The target was an RNA-binding protein from Chitinophagaceae, or possibly one domain of it. Its site was a mostly β-strand surface with adjoining loops, where aromatic side chains surrounded an arginine.

Target sequence: MNIKVSNLNRLTTVQHLLNLFVPFGVVQSVKIVKKDITGRSQGTGYVKMDRFSGNSAINGLNYFRFMNFYIEVSEAPM

The binder was an antibody Fv, which started as: VH: QVQLVQSGAEVRKPGASVKVSCKASGDTFTDYDISWVRQAPGQGLEWMGSIYLAASNTAYAQKFQGRVTITADESTSTAYMELSSLRSEDTAIYYCARRPYDGHGADSWGKGTLVTVSS VL: DIQMTQSPSTLSASIGDRVTITCRASEGNPYHLAWYQQKPGKAPKLLIYKGNTLQSGAPSRFSGSGSGTDFTLTISSLQPDDFATYYCQQDYKSPETFGGGTKLEIK

The predicted pose of the binder on its target:
């Protein structure tokens, strides 16, 4: 399952996002979308997990306050 | 120490808008959240939304989405909450409150602004 | 939305009593919970955050405990200044929500 995470604080790193998801199960991959020449985050990340762990993470983390932002977590269309 | 000074009481008719200010003093106006919480007469506390000042990132309770706008002006150290399409049910005391960092509760509160909506 | 169910709604107690107030969240993952004290005509005052951390300047007779969905505010020996209304709040998911309040009255 591919999981989209939106409204991330621009200071959020791959390690921050990994640590956020690990309590829900095995994290297969994490990436943060970079859009400018400085490599700064554009507030979007993707997390890959098995379907059961991923559904648990979506339910637990959607609208969760993470680094002062209320993030949005959903199944990615892809 | 942070003091939050709110604007004075307001009276409005149904359908109007109101804008309440919250001026912070005694600290840097960039590294914390300002939340807006209201309390109708004899009722409990209701969160309306917040702004994270360092990024100007806002969140709103869905109940108020489309009617509430929360903003900040760094040059005056002032946060604002504007509520539109007022109804009699919007009669309440409106508080601003500060969380000093992520994971903390709101440790500073304004004294509240009474907004009365009557026909 | 996370519903915060607070009980009792009203509690009568005497000076020196040990008092407990409970708060139940409708979802199993409230990671942070705050407790506020409010006196008539005044803004709320933070007592406890993160479930069990006492706010600087709050009296040590106040304590918070609990996990999961069930949380408790305890006053170990009730003082005259403690007669007020108490609210729990979750602030880890949007919309942030408060309990309905517990009015603590002199017996």
């Amino acid at each position: 399952m591919n999981i989209k995470v939106s409204n991330l604080n621009r200071l959020t790193t791959v390690q921050h996002l990994l640590n956020l998801f690990v309590p829900f199960g095995v994290v297969q991959s994490v990436k943060i979308v970079k859009k400018d020449i400085t490599g700064r985050s554009q507030g979007t990340g993707y997390v890959k997990m098995d379907r059961f762990s991923g559904n648990s993470a979506i339910n637990g983390l959607n609208y969760f306050r993470f680094m002062n932002f209320y993030i949005e977590v959903s199944e990615a269309p892809m | 120490q942070v003091q939050l000074v709110q604007s004075g009481a307001e009276v409005r008719k149904p359908g109007a808008s109101v804008k309440v200010s919250c001026k912070a003093s005694g600290d840097t106006f960039t590294d914390y959240d300002i939340s807006w919480v209201r309390q109708a007469p004899g009722q409990g506390l209701e969160w309306m939304g917040s702004i994270y000042l360092a990024a100007s990132n806002t969140a709103y309770a869905q109940k108020f989405q489309g009617r509430v706008t929360i903003t900040a002006d760094e040059s005056t150290s002032t946060a604002y909450m504007e509520l539109s399409s007022l109804r009699s049910e919007d009669t309440a005391i409106y508080y601003c409150a500060r969380r000093p960092y992520d994971g903390h509760g709101a440790d500073s509160w304004g004294k509240g602004t009474l907004v009365t909506v009557s026909s | 939305d996370i519903q915060m169910t607070q009980s009792p709604s009203t509690l009568s107690a005497s000076i020196g009593d040990r008092v407990t107030i409970t708060c139940r969240a409708s979802e199993g993952n409230p990671y942070h919970l705050a407790w506020y004290q409010q006196k008539p005509g005044k803004a709320p005052k933070l007592l406890i955050y993160k479930g069990n951390t006492l706010q600087s300047g709050a009296p040590s007779r106040f304590s918070g405990s609990g996990s999961g969905t069930d949380f408790t505010l305890t006053i170990s020996s009730l003082q005259p200044d403690d007669f007020a209304t108490y609210y729990c709040q979750q602030d880890y998911k949007s919309p942030e929500t408060f309990g309905g309040g517990t009015k603590l009255e002199i017996k």

Every structure and binding effect described here was computed, and none was measured. Numbering runs sequentially along each chain. Binder residues are marked HC (heavy chain) or LC (light chain), and unmarked residues are the target's.

In the starting design, which served as the first lead, LC CDR3 ran along Tyr63 to Arg65 and touched Tyr70. HC CDR2 lay against Phe69, and HC CDR3 reached Arg65, Met67 and Asn68.

With proline in place of HC Leu53, histidine in place of HC Arg99 and isoleucine in place of LC Ser94, the first variant was predicted to be a far inferior binder. HC Leu53 had made no steady contact, HC Arg99 had lain against the like-charged Arg65, and LC Ser94 had touched Tyr70 and paired backbones with Tyr63. The variant could not be placed reliably on the target, so its new contacts were unknown.

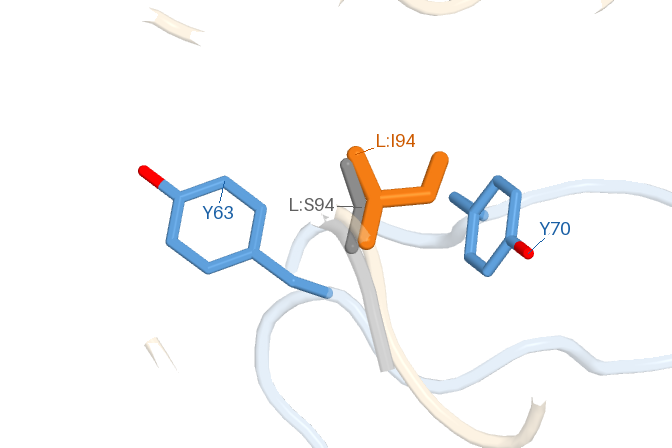
Isoleucine (orange) in place of LC Ser94 (gray), overlaid on the earlier pose, with the target's Tyr63 and Tyr70 in blue. These views use one predicted model apiece and draw its polar contacts as dashes; the description keeps to bonds found in a majority of the models.

Given isoleucine in place of HC Asn57, glutamine in place of LC Tyr92 and isoleucine in place of LC Glu96, the binder was expected to bind much less avidly. No dependable pose emerged. Isoleucine could reproduce neither the hydrogen bond from HC Asn57 to Asn7 nor the bonds from LC Glu96 to Arg65 and Tyr70. Those losses may have mattered, though LC Tyr92 had also given up its ring beside Phe64.

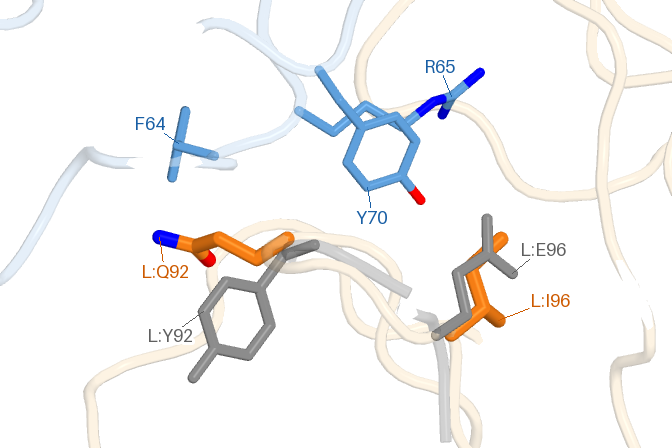
Glutamine in place of LC Tyr92 and isoleucine in place of LC Glu96, with Phe64, Arg65 and Tyr70.

For alanine in place of HC Arg99, phenylalanine in place of LC Tyr92 and histidine in place of LC Ser94, predicted binding deteriorated sharply. Alanine removed a positive charge near Arg65 and phenylalanine kept a ring for Phe64, yet the pose became uncertain. The old contacts offered no clear explanation.

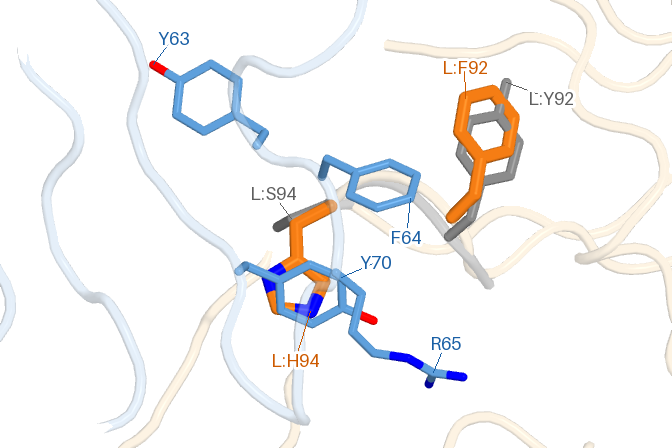
Phenylalanine in place of LC Tyr92 and histidine in place of LC Ser94, overlaid on the earlier pose near Tyr63, Phe64, Arg65 and Tyr70.

Arginine in place of HC Tyr52, serine in place of HC Arg99 and methionine in place of LC Lys93 greatly weakened modelled affinity, leaving no credible pose. HC Tyr52 had rested against Asn68 and Phe69, and LC Lys93 had hydrogen-bonded to the backbone of Asn59 and Gly60. Plausibly, arginine suited the aromatic patch poorly and methionine lacked a needed donor.

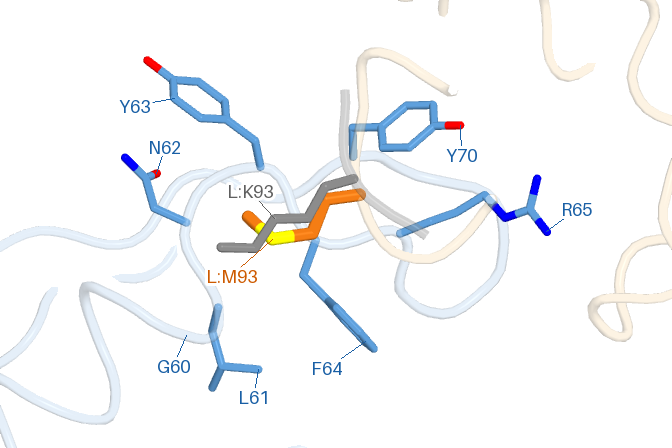
Methionine in place of LC Lys93, overlaid on the earlier pose beside Gly60, Tyr63 and Phe64.

Tryptophan in place of HC Tyr52, threonine in place of LC Tyr92 and arginine in place of LC Ser94 were predicted to improve binding greatly. The larger ring of HC Trp52 kept Asn68 and Phe69, reached Tyr70 and hydrogen-bonded to Asn68. LC Arg94 retained the backbone pairing with Tyr63, lay against both Tyr63 and Tyr70, and added a salt bridge to Glu72. LC Thr92 preserved the Phe64 contact and the backbone bond to Arg65, so a ring was evidently dispensable there. All three mutations were carried forward, and this variant became the current lead.

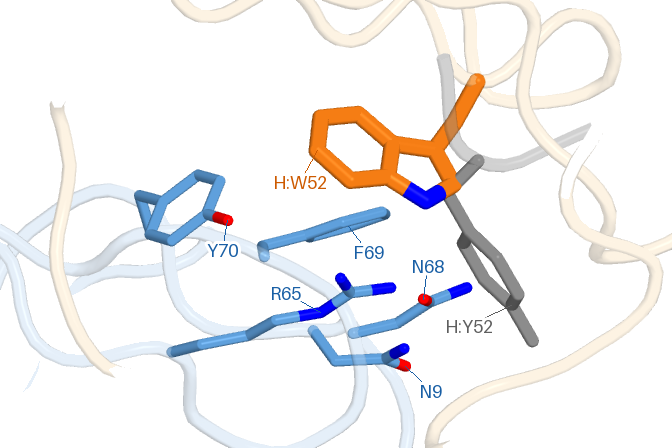
Tryptophan in place of HC Tyr52, with Asn68, Phe69 and Tyr70.

Our model estimated that glutamine in place of HC Asp33, glutamine in place of LC Asp91 and tyrosine in place of LC Lys93 severely diminished binding. Both aspartates had formed salt bridges with Arg65 in the current lead, which neutral glutamine could not do. That offered a likely reason for the unresolved pose, although the lysine's bonds to Asn59 and Gly60 were disturbed too.

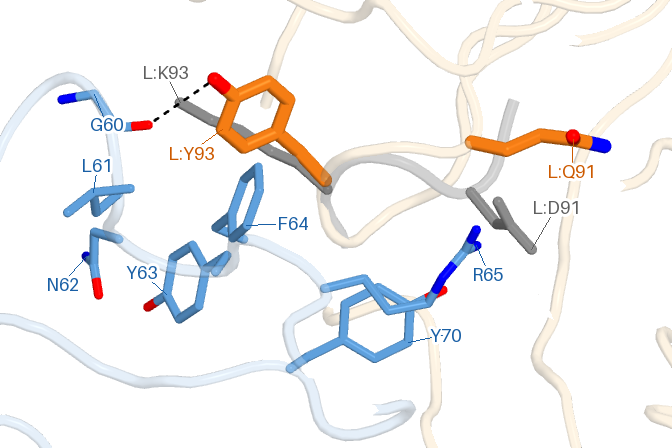
Tyrosine in place of LC Lys93 and glutamine in place of LC Asp91, with Gly60, Tyr63, Arg65 and Tyr70.

With histidine in place of HC Asn57 and tyrosine in place of LC His32, the variant was predicted to be an inferior binder. HC His57 still touched Asn7 and Phe69 but lost the hydrogen bond to Asn7, while LC Tyr32 only grazed Arg65, as the histidine had. The missing bond was the likelier cause.

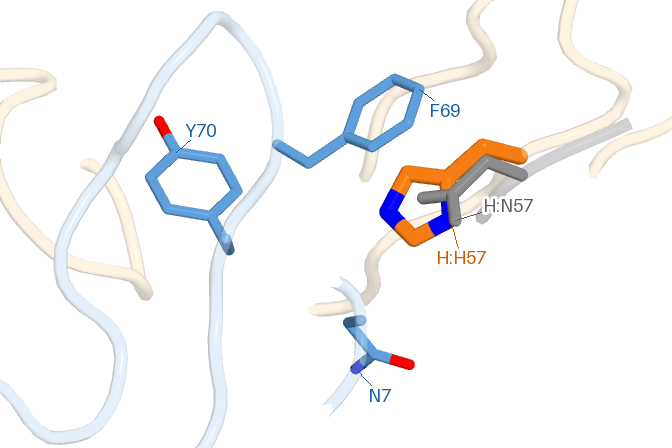
Histidine in place of HC Asn57, with Asn7, Phe69 and Tyr70.

Carrying threonine in place of HC Asp31, glycine in place of HC Ala55 and glycine in place of LC Lys93, the binder was expected to bind far less avidly. HC Asp31 had only brushed Asn68, but the glycines removed side chains that met Phe69 and Tyr63. Lost contact and floppier loops could explain why no pose was convincing.

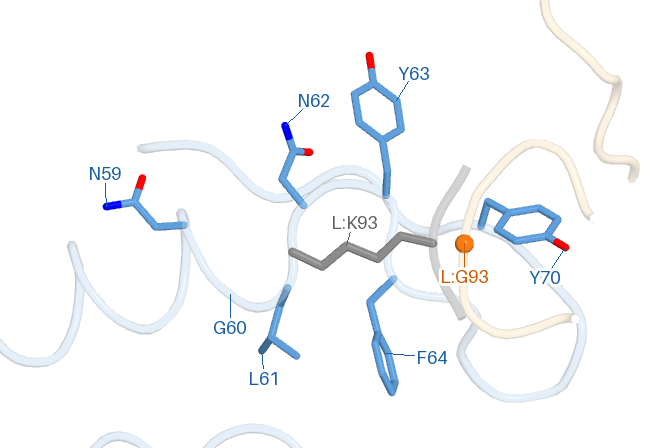
Glycine in place of LC Lys93, with Asn59, Gly60 and Tyr63.

For glutamate in place of LC Asp91 and lysine in place of LC Arg94, computed binding fell far below that of the current lead. Both charges were conserved, yet the pose was unreliable, suggesting that shape mattered too. Glutamate might have been too long for the aspartate's position beside Arg65, and lysine lacked the flat guanidinium group that suits tyrosine rings and carboxylates such as Glu72.

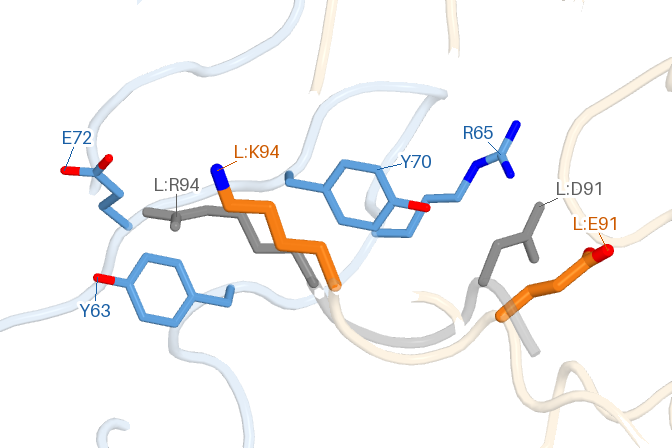
Lysine in place of LC Arg94 and glutamate in place of LC Asp91, with Tyr63, Arg65, Tyr70 and Glu72.

Glutamate in place of HC Asn57, threonine in place of LC Asp91 and leucine in place of LC Glu96 weakened predicted affinity drastically, and the complex was poorly defined. The mutations altered the partner of Asn7, removed a salt bridge to Arg65 and eliminated a hydrogen-bond acceptor for Tyr70. Any of these could have contributed.

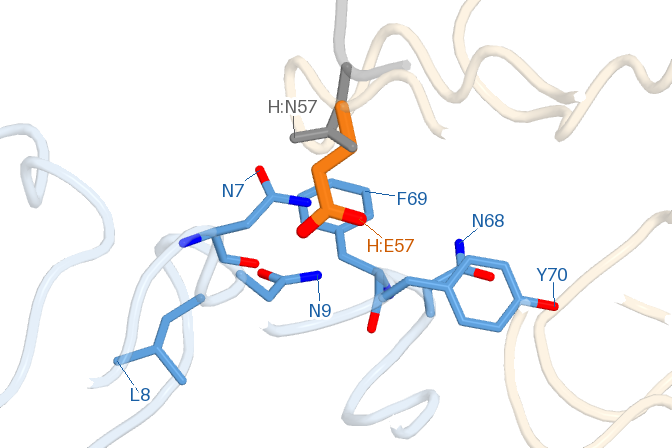
Glutamate in place of HC Asn57, overlaid on the earlier pose near Asn7, Phe69 and Tyr70.

Tyrosine in place of HC Trp52, together with glycine in place of HC Arg99, was predicted to impair binding. The restored tyrosine touched Asn68 and Phe69 but lost the Tyr70 contact and the hydrogen bond to Asn68. HC Gly99 made no steady contact. This supported a role for the tryptophan, though the glycine could also have cost something despite removing a like charge near Arg65.

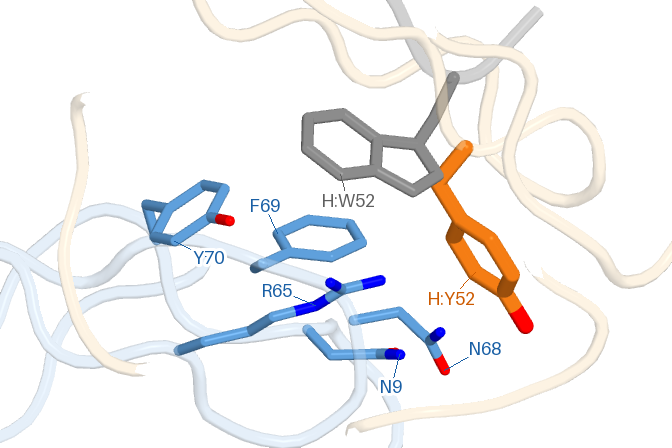
Tyrosine in place of HC Trp52, with Asn68, Phe69 and Tyr70.

Our model estimated that tyrosine in place of HC Asn57, isoleucine in place of LC Lys93 and leucine in place of LC Arg94 diminished binding heavily. No trustworthy pose remained. The aliphatic side chains could neither hydrogen-bond to the Gly60 backbone nor pair with Glu72, and the amide facing Asn7 was gone. This suggested that hydrophobic bulk was no substitute for those polar groups.

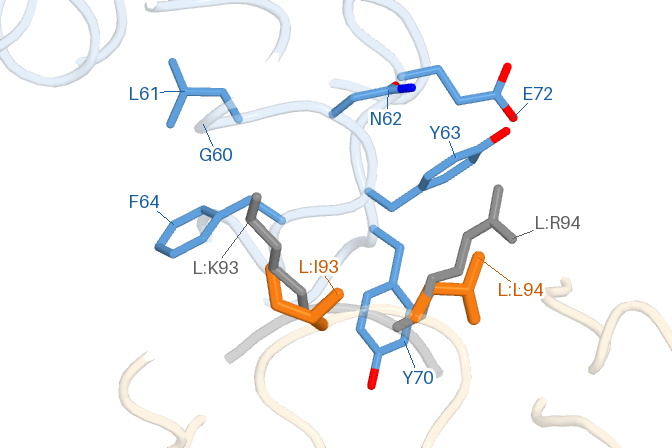
Isoleucine in place of LC Lys93 and leucine in place of LC Arg94, with Gly60, Tyr63, Tyr70 and Glu72.

With methionine in place of HC Asp33, glutamate in place of LC Asp91 and serine in place of LC Thr92, the variant was predicted to be a much poorer binder, without a settled pose. One acid facing Arg65 was removed and another lengthened, while serine offered Phe64 less surface. Disturbing the acids around Arg65 again seemed a plausible cause.

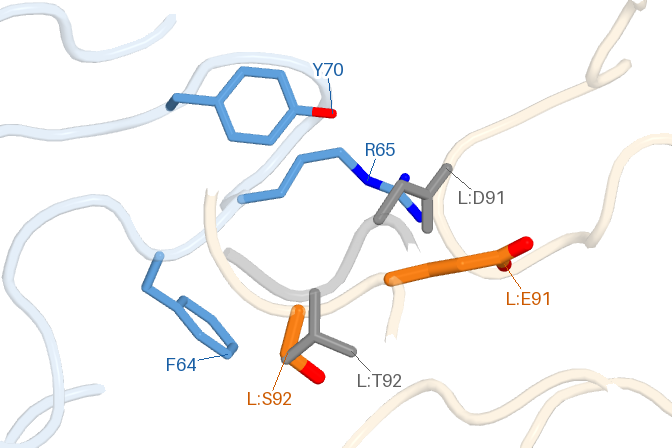
Serine in place of LC Thr92 and glutamate in place of LC Asp91, with Phe64, Arg65 and Tyr70.

Given proline in place of HC Leu53, serine in place of LC His32 and tyrosine in place of LC Lys93, the binder was expected to bind more avidly. LC Tyr93 kept a hydrogen bond to the Gly60 backbone, gave up Asn59 and Tyr63, and set its ring against Phe64, which may have supplied the gain. Neither HC Pro53 nor LC Ser32 made steady contact, and the salt bridge from HC Asp33 to Arg65 dropped out. The proline and tyrosine had each appeared in a much poorer variant, so their company evidently mattered. This became the current lead.

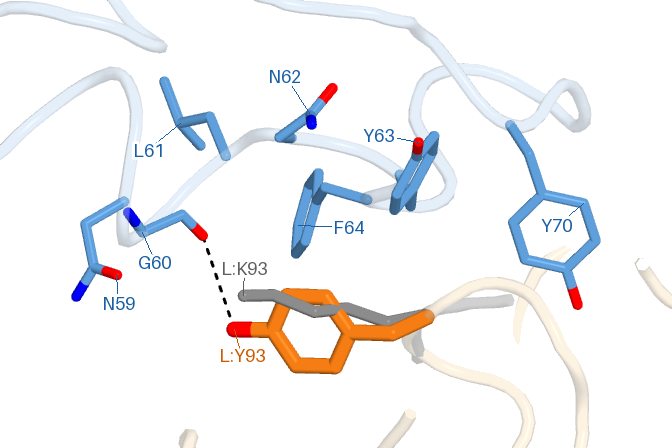
Tyrosine in place of LC Lys93, with Asn59, Gly60, Tyr63 and Phe64.

For serine in place of HC Gly103, leucine in place of LC Ser32 and glutamate in place of LC Tyr93, modelled binding deteriorated steeply and the pose was in doubt. HC Gly103 had only skimmed Arg65, and LC Ser32 had no steady contact. Glutamate was the clearest suspect, having no ring for Phe64 and no donor for a backbone carbonyl at Gly60.

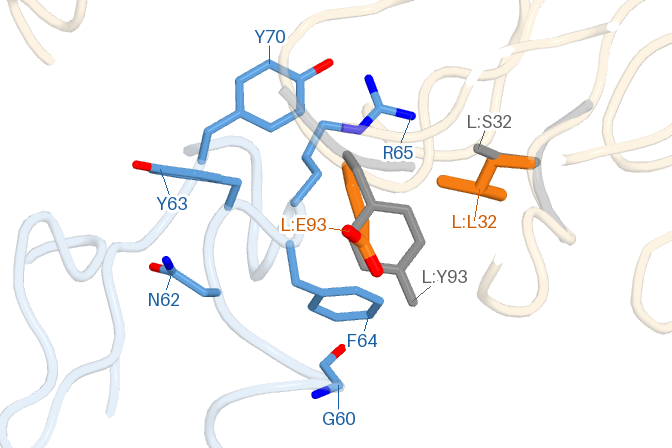
Glutamate in place of LC Tyr93 and leucine in place of LC Ser32, overlaid on the earlier pose near Gly60, Phe64 and Arg65.

Glutamate in place of HC Ala54 and leucine in place of HC Ala106 improved predicted affinity. Neither position, in CDR2 and CDR3 respectively, touched the target steadily before or after, so the contacts did not explain the gain. Both mutations were kept in the current lead.

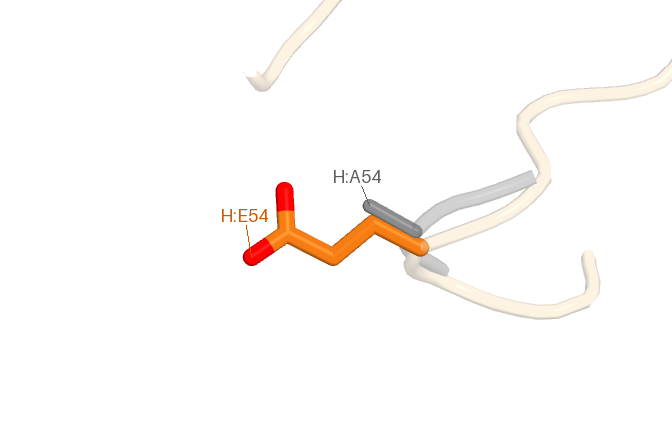
Glutamate in place of HC Ala54, with no target residue close enough to draw.

Isoleucine in place of HC Ala59, tyrosine in place of HC Arg99 and arginine in place of LC Thr92 were predicted to impair binding badly. HC Ile59 met Tyr70 more fully, HC Tyr99 touched Arg65 and bonded to Asn68 through its backbone, and HC Tyr101 reached Met67. LC Arg92 kept the threonine's contacts. However, HC Trp52 lost Tyr70, while HC Asp102 lost its salt bridge to Arg65 and its packing against Met67. The new contacts apparently displaced more valuable ones.

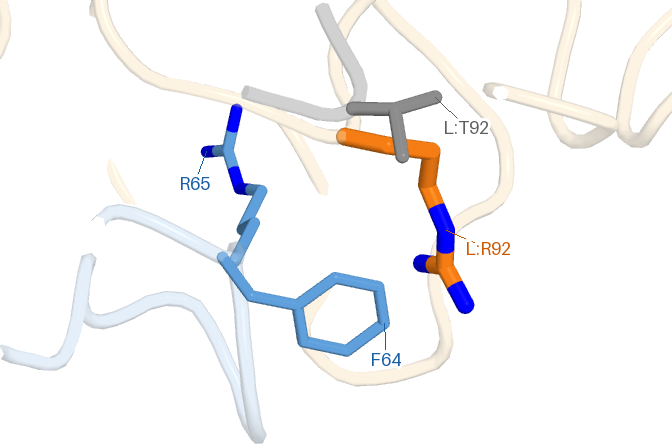
Arginine in place of LC Thr92, with Phe64 and Arg65.

Our model estimated that tryptophan in place of HC Asp102, tryptophan in place of LC Tyr31 and glutamate in place of LC Tyr93 greatly diminished binding. The variant had no secure placement. HC Asp102 had paired with Arg65 and hydrogen-bonded to the backbone of Met67 and Asn68, a network that a bulky, uncharged ring was unlikely to maintain. Both tyrosines against Phe64 were replaced as well.

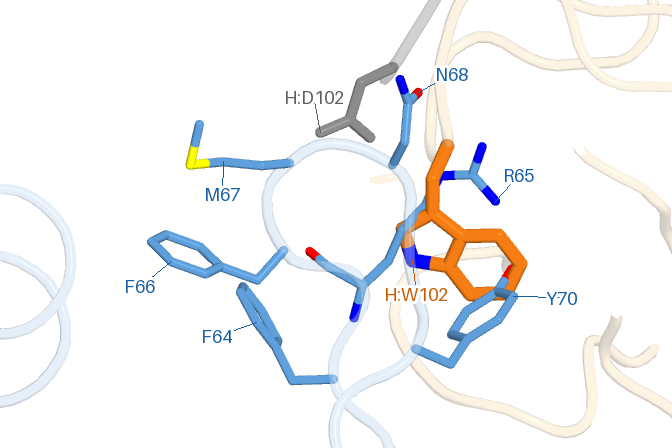
Tryptophan in place of HC Asp102, overlaid on the earlier pose near Arg65, Met67 and Asn68.

The best design overall carried HC Trp52, HC Pro53, HC Glu54 and HC Leu106, with LC Ser32, LC Thr92, LC Tyr93 and LC Arg94. It was predicted to bind far better than the starting design, with a confidently modelled interface.

Final sequence: VH: QVQLVQSGAEVRKPGASVKVSCKASGDTFTDYDISWVRQAPGQGLEWMGSIWPEASNTAYAQKFQGRVTITADESTSTAYMELSSLRSEDTAIYYCARRPYDGHGLDSWGKGTLVTVSS VL: DIQMTQSPSTLSASIGDRVTITCRASEGNPYSLAWYQQKPGKAPKLLIYKGNTLQSGAPSRFSGSGSGTDFTLTISSLQPDDFATYYCQQDTYRPETFGGGTKLEIK

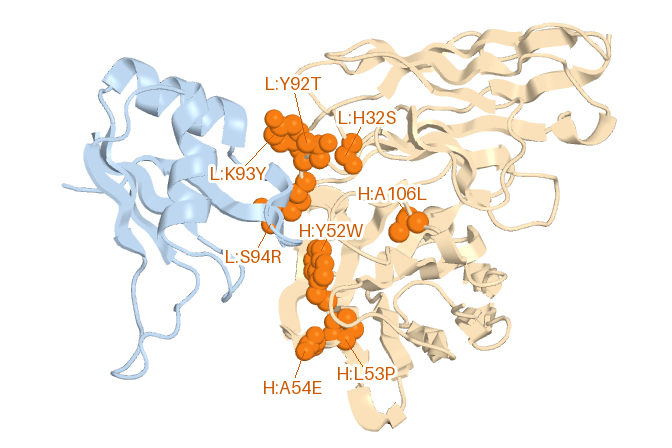
The final complex, with the target pale blue, the binder pale orange and side chains that differ from the start as orange spheres.

No mutation was tested alone, so the preferences of individual positions remained inferences. The predictions favored acids around Arg65: HC Asp33, HC Asp102 and LC Glu96 all formed salt bridges with it in the final model. They also favored keeping LC Asp91, although it ended with only a backbone bond to Tyr70.

The target's aromatic residues appeared to want broad side chains that also made polar bonds. HC Trp52 spanned Asn68, Phe69 and Tyr70, LC Tyr93 joined Phe64 to the Gly60 backbone, and LC Arg94 lay against Tyr63 and Tyr70 while pairing with Glu72. LC Tyr31 and LC Thr92 also met Phe64, the LC CDR3 backbone paired with Tyr63 and Arg65, and HC Asn57 supplied an amide for Asn7.

The predictions disfavored variants that neutralized or lengthened the acids near Arg65, replaced HC Asn57, or put aliphatic side chains at LC positions 93 and 94. Despite its like charge, HC Arg99 was never replaced in a variant that improved. Added bulk was also best avoided wherever it cost established contacts with Arg65 and Tyr70.